Scientist: The target is tRNA (Adenine22-N1)-methyltransferase from Salinicoccus.

Target sequence: MIDERLKYAADHIKGDNLADIGSDHAYLPIYAVREGLIKSAICGEVVPGPYEATVKNISTYGYGDRIEARLGDGLKILTPDDELDTITICGMGGPLIASILRDGFDNVRDFPRLVLQANNYTHPLRKAVSELNYSIVHEKVLKLGKHYYEIIVCDHGESREMLTEKELHFGPVNLERREEAFLMKVRWEYEHQKRIFDNIDGDKNTDKRNEIKSKIKLLEEVLEDED

Starting nanobody, numbered sequentially: QVQLVESGGGLVQAGGSLRLSCAASGSISSFIQIGWYRQAPGKQRELVAVILSNGDTYYADSVEGRSTISSDNAKNTVYLQLSSLKPEDTAVYYCNAKKPRSRRGPPSLEYWGQGTQVTVSS

Colleague: All structures and binding effects here are computed predictions, not measurements.

Scientist: The first mutant is I32V+P107I. Binder I32 in CDR1 rests against target R70, and P107 in CDR3 against target D65. What happens?

Colleague: Predicted affinity increases, making this the template. V32 adds target T79, I107 extends along D65 through E68, and binder Q33 gains hydrogen bonds to Y51 and the L71 backbone. Isoleucine's greater reach may help, though neither substitution is tested alone.

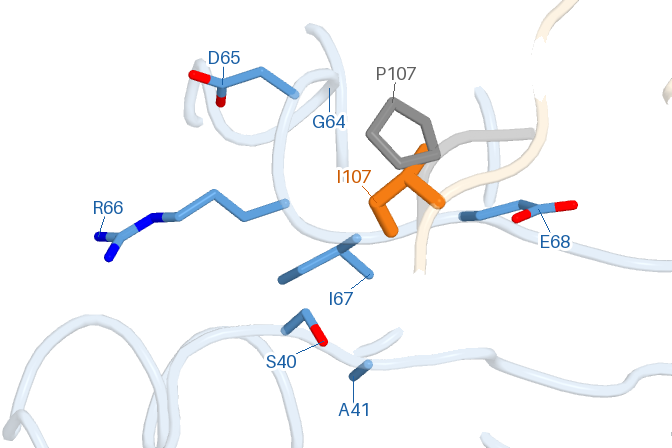
P107I beside target D65 through E68, with the old side chain gray, the new one orange and target residues blue. Here and below, any dashes link polar atoms that lie close in one sampled model; a bond that most other predictions lack is treated as absent in the text.

Scientist: What about Y58Q+P106G+I107Y? Y58 in CDR2 lies against target L71 and G72 and hydrogen-bonds to the D73 backbone. P106 grazes S40, and I107 covers D65 through E68.

Colleague: Predicted binding is greatly reduced, with no reliable placement. Losing the ring at 58, loosening CDR3 with glycine or crowding 107 could each contribute.

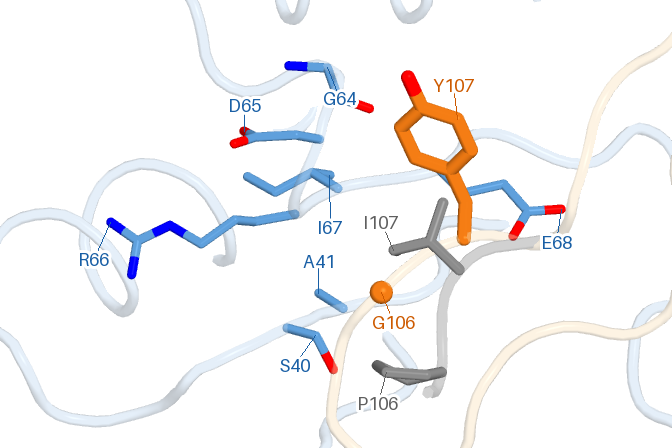
I107Y and P106G near target S40 and D65 through E68.

Scientist: And Y58R+Y59P+P100I? Besides Y58, this changes Y59, which brushes target P48, and P100 in CDR3, which skims T79 and D81.

Colleague: It underperforms badly in silico, and its position is uncertain. Arginine may replace the ring poorly, and proline could distort the CDR2 strand.

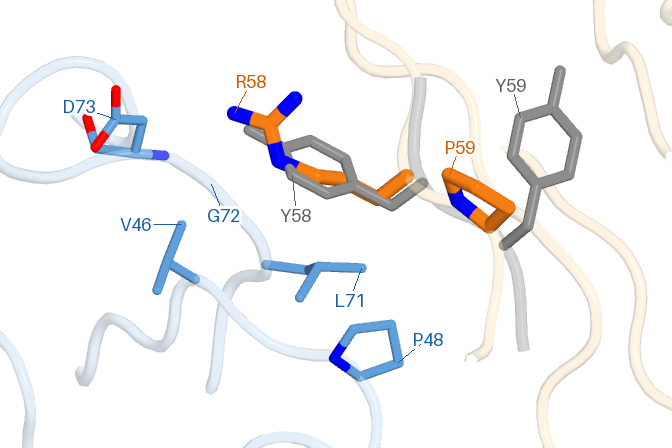
Y58R and Y59P near target P48, L71, G72 and D73.

Scientist: Next is V32E+Q33V+P106Q. V32 contacts target R70 and T79, Q33 bonds to Y51 and L71, and P106 is just within reach of S40.

Colleague: Predicted affinity decreases sharply, and no convincing complex forms. Valine cannot make Q33's side-chain hydrogen bonds, and glutamate adds charge at a packing position; either might matter.

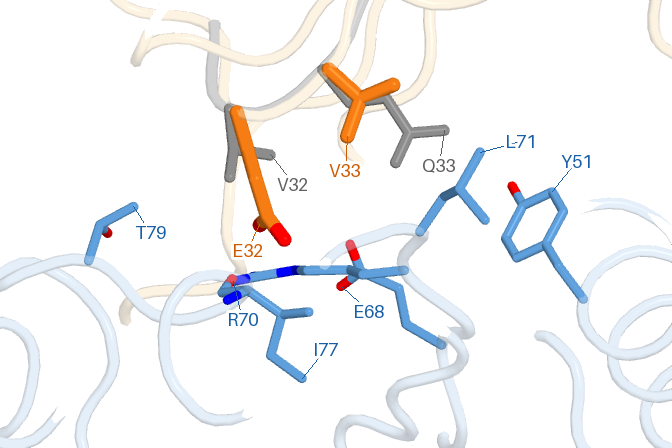
V32E and Q33V near target Y51, R70, L71 and T79.

Scientist: How does V32L+Y58K fare, altering the contacts with target R70 and T79 and with L71 through D73?

Colleague: It is expected to reduce affinity greatly, leaving no trustworthy binding mode. Leucine is a modest change, so I suspect the lost tyrosine, without proof.

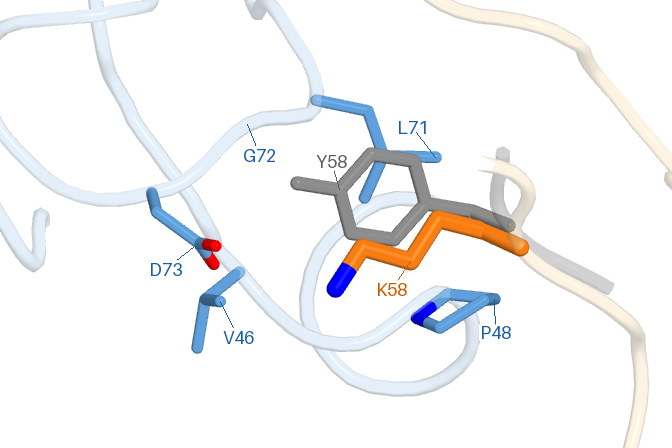
Y58K near target L71, G72 and D73.

Scientist: What about S108K alone? This CDR3 serine hydrogen-bonds to target E68 and R70.

Colleague: Predicted binding is improved, and it becomes the template. K108 trades those bonds for one to the target G64 backbone. Binder Q33 now leans on R70, framework L47 on L71, and framework Y37 takes over Q33's bond to Y51. The benefit may come from this wider rearrangement.

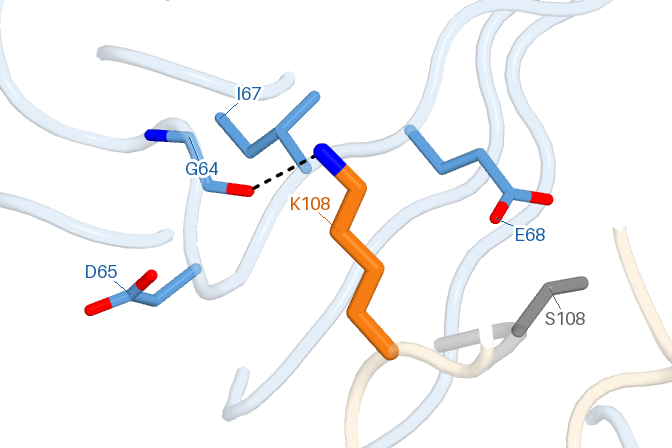
S108K near target G64, D65 and E68.

Scientist: Then L52F+K99E+K108R? L52 in CDR2 lightly touches target L71, G72 and K76, K99 in CDR3 grazes E68 and R70, and K108 bonds to G64.

Colleague: Predicted affinity falls steeply, without a dependable pose. Glutamate near target E68 could be repelled, though the bulkier phenylalanine or arginine might also interfere.

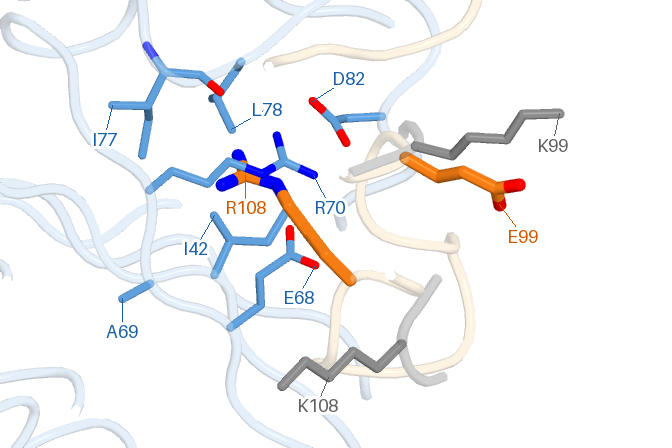
K108R and K99E near target E68 and R70.

Scientist: Consider T57A+K108S. T57 in CDR2 has no stable contact, while K108 reaches target G64.

Colleague: This underperforms in silico. The binder shifts, and S108 regains target E68 and R70, but the packing by Q33 and L47 disappears. That plausibly undoes the lysine's benefit, although T57A may contribute.

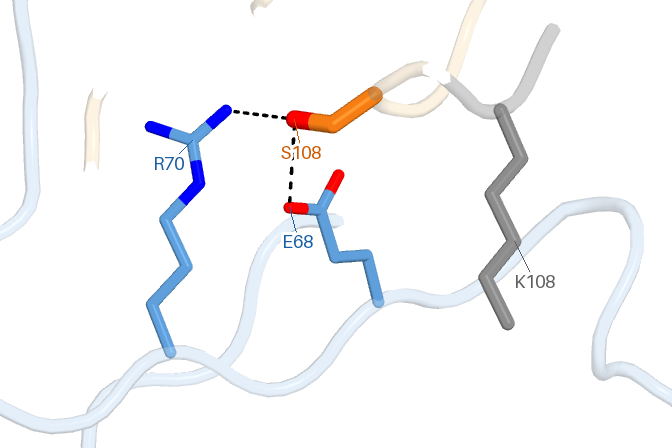
K108S beside target E68 and R70.

Scientist: And P106I by itself? The proline has no persistent contact in this template.

Colleague: Predicted binding is greatly reduced, and the binder finds no settled position. Contacts don't explain it; proline may support the loop shape this template uses.

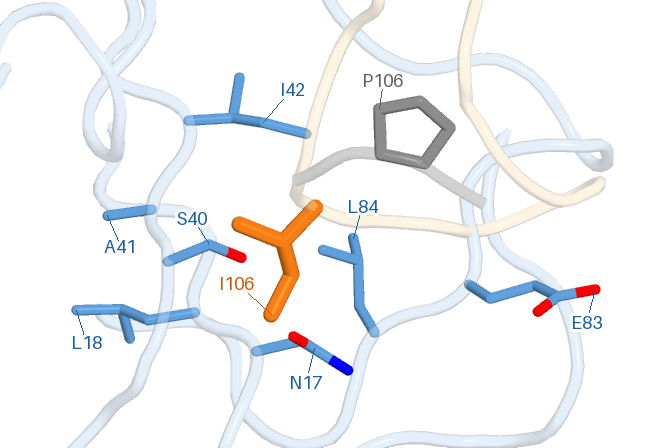
P106I near target N17, S40, A41 and I42.

Scientist: What of Q33L+Y59E+R103M? Q33 contacts target R70 and the L71 backbone, and Y59 brushes P48. R103 in CDR3 packs against E83, hydrogen-bonds to E83 and L84, and forms a salt bridge with D85.

Colleague: Predicted affinity decreases drastically, with no credible complex. Stripping polar groups from both 33 and 103 probably hurts, but the effects cannot be separated.

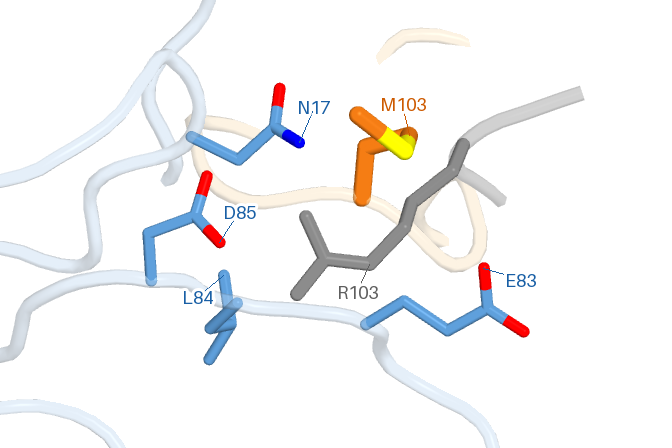
R103M near target E83, L84 and D85.

Scientist: Suppose only that arginine, the partner of target E83 through D85, changes, with R103I?

Colleague: That is expected to reduce affinity. I103 keeps the packing and its backbone bond with target E83 but loses L84 and D85, suggesting that a long, positive side chain suits this acidic patch.

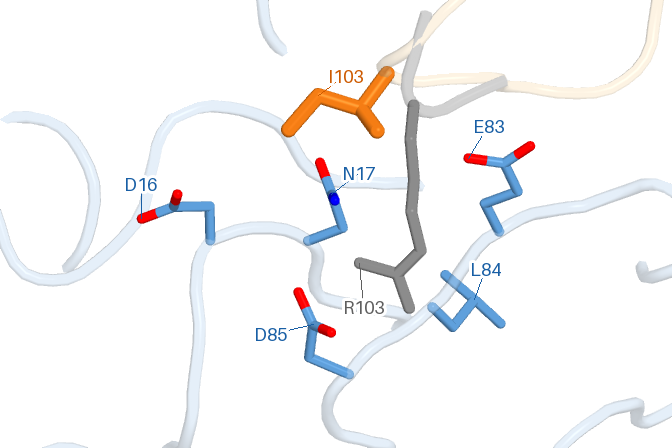
R103I beside target E83, L84 and D85.

Scientist: How about N54V in CDR2, where the asparagine only skims target K76?

Colleague: Predicted binding is essentially unchanged, so the template stays. V54 grazes target N107, while binder L52 and D56 engage K76. Position 54 seems peripheral.

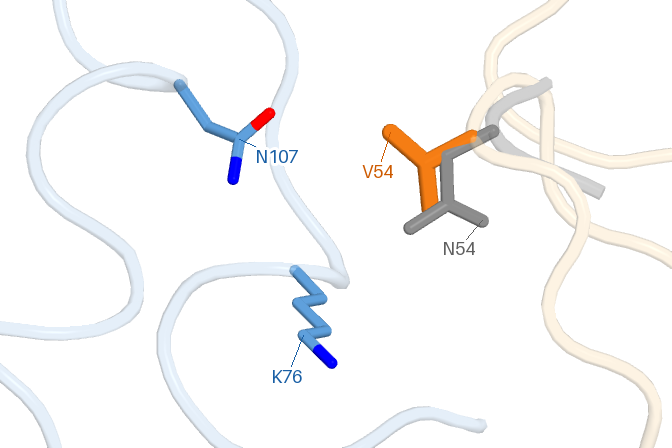
N54V near target K76 and N107.

Scientist: Y58W keeps an aromatic ring where tyrosine meets target L71, G72 and the D73 backbone. What is the result?

Colleague: It underperforms by a wide margin in silico. W58 touches target V46 and L71 but loses G72 and the D73 bond, and binder L47 leaves L71. Tyrosine's size and hydroxyl both appear to suit this site.

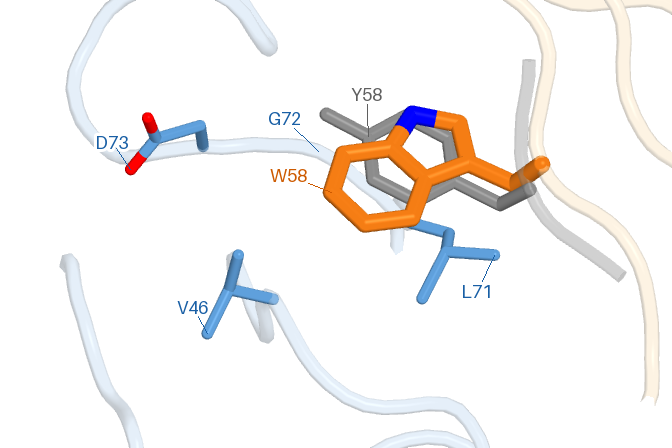
Y58W near target V46, L71, G72 and D73.

Scientist: Now L52N+P106I+K108S. L52 lightly touches target L71, G72 and K76, P106 has no lasting partner, and K108 bonds to G64.

Colleague: Predicted affinity increases, and this is the new template. N52 hydrogen-bonds to the target L71 backbone, I106 settles against N17, S40, A41, I42 and E83, and S108 again bonds to E68 and R70. P106I and K108S each featured in a setback earlier, so context evidently matters. Perhaps serine lets the loop seat I106, or N52 steadies the whole arrangement.

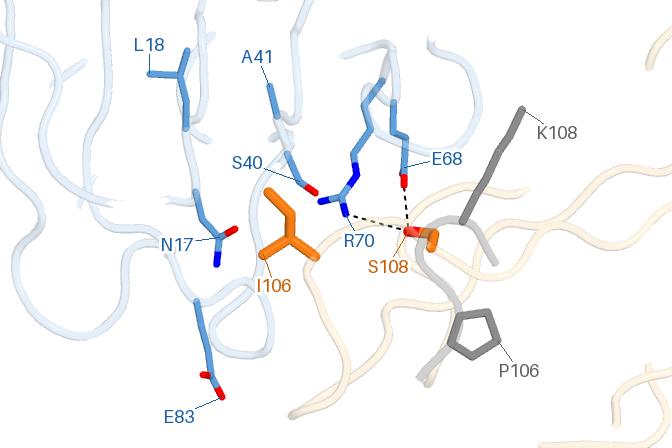
P106I and K108S near target N17, S40, A41, E68 and R70.

Scientist: What about Y58V+P100K+S108R? Y58 holds target L71 through D73, P100 skims T79, D81 and D82, and S108 bonds to E68 and R70.

Colleague: Predicted binding is severely reduced, with no reliable docking. Valine lacks tyrosine's reach and hydroxyl, and arginine may disrupt the serine's short bonds.

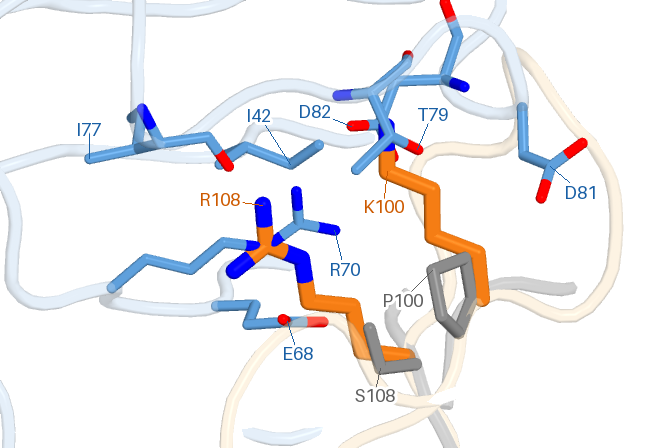
S108R and P100K near target E68, R70, D81 and D82.

Scientist: And N54V on this template, where N54 still just reaches target K76?

Colleague: Predicted affinity stays about level, and the substitution is not kept. V54 also grazes K76, while packing elsewhere is both gained and lost, again suggesting a tolerant position.

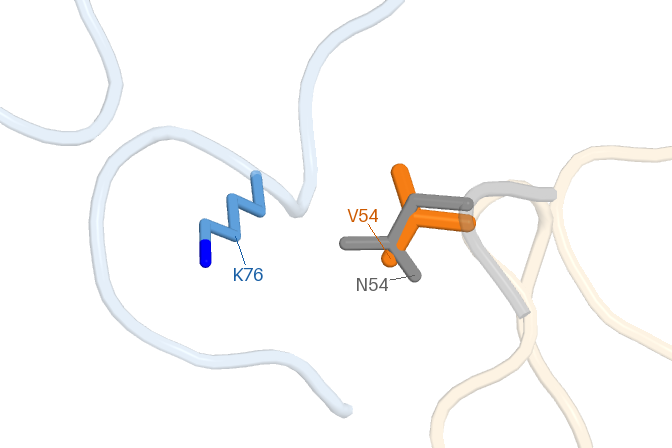
N54V beside target K76.

Scientist: Then K98I+S108N? K98 in CDR3 hydrogen-bonds to target Y51 and the A69 backbone, and S108 to E68 and R70.

Colleague: It is expected to reduce affinity substantially. I98 only brushes target E68 through R70, and N108 has no steady partner. The binder shifts, N52 loses its L71 bond, and I106 leaves N17 and S40. The lost hydrogen bonds probably helped align the binder with this target strand.

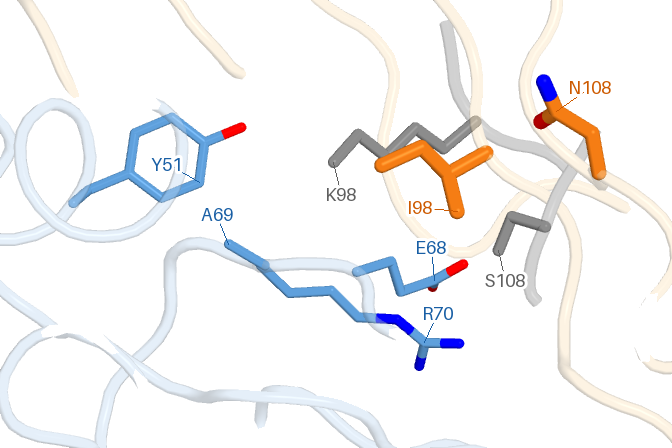
K98I and S108N near target Y51, E68, A69 and R70.

Scientist: Which design is best overall?

Colleague: The template carrying I32V+L52N+P106I+P107I. It far outperforms the starting nanobody in silico, with a confidently modelled interface.

Its sequence: QVQLVESGGGLVQAGGSLRLSCAASGSISSFVQIGWYRQAPGKQRELVAVINSNGDTYYADSVEGRSTISSDNAKNTVYLQLSSLKPEDTAVYYCNAKKPRSRRGIISLEYWGQGTQVTVSS

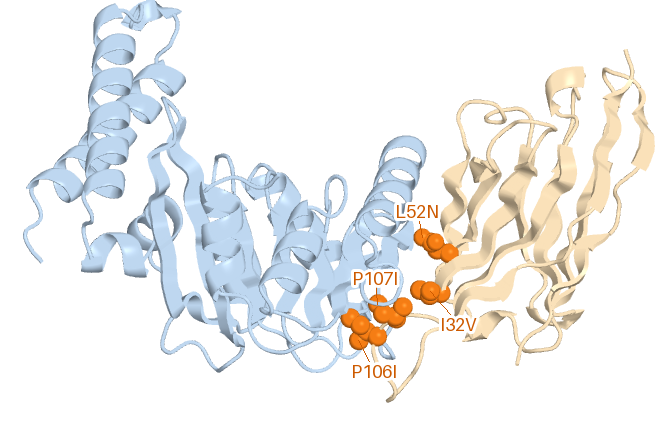
The final complex, with the target pale blue, the binder pale orange and side chains differing from the start as orange spheres.

Scientist: So what does this target want from a binder?

Colleague: The predictions favor hydrogen bonding along the target strand from E68 to L71, with packing on either side. Binder Q33, N52 and K98 offer polar side chains to its backbone, Q33 and K98 also reach Y51, and the small S108 engages E68 and R70. Tyrosine at 58 covers L71 and G72 and bonds to D73; every mutant replacing it fares far worse.

Compact hydrophobic residues supply the packing: V32 on target R70 and T79, V50 on L71, L47 on P48 and E52, I106 around S40 through I42, and I107 along R66 through E68. Arginine at 103 is preferred to isoleucine where they are compared, while 54 tolerates valine.

The predictions argue against replacing Y58 and, less directly, against nonpolar residues at 33 or 98. They also caution against choosing 106 in isolation: isoleucine there is favored alongside N52 and S108, but disfavored with L52 and K108.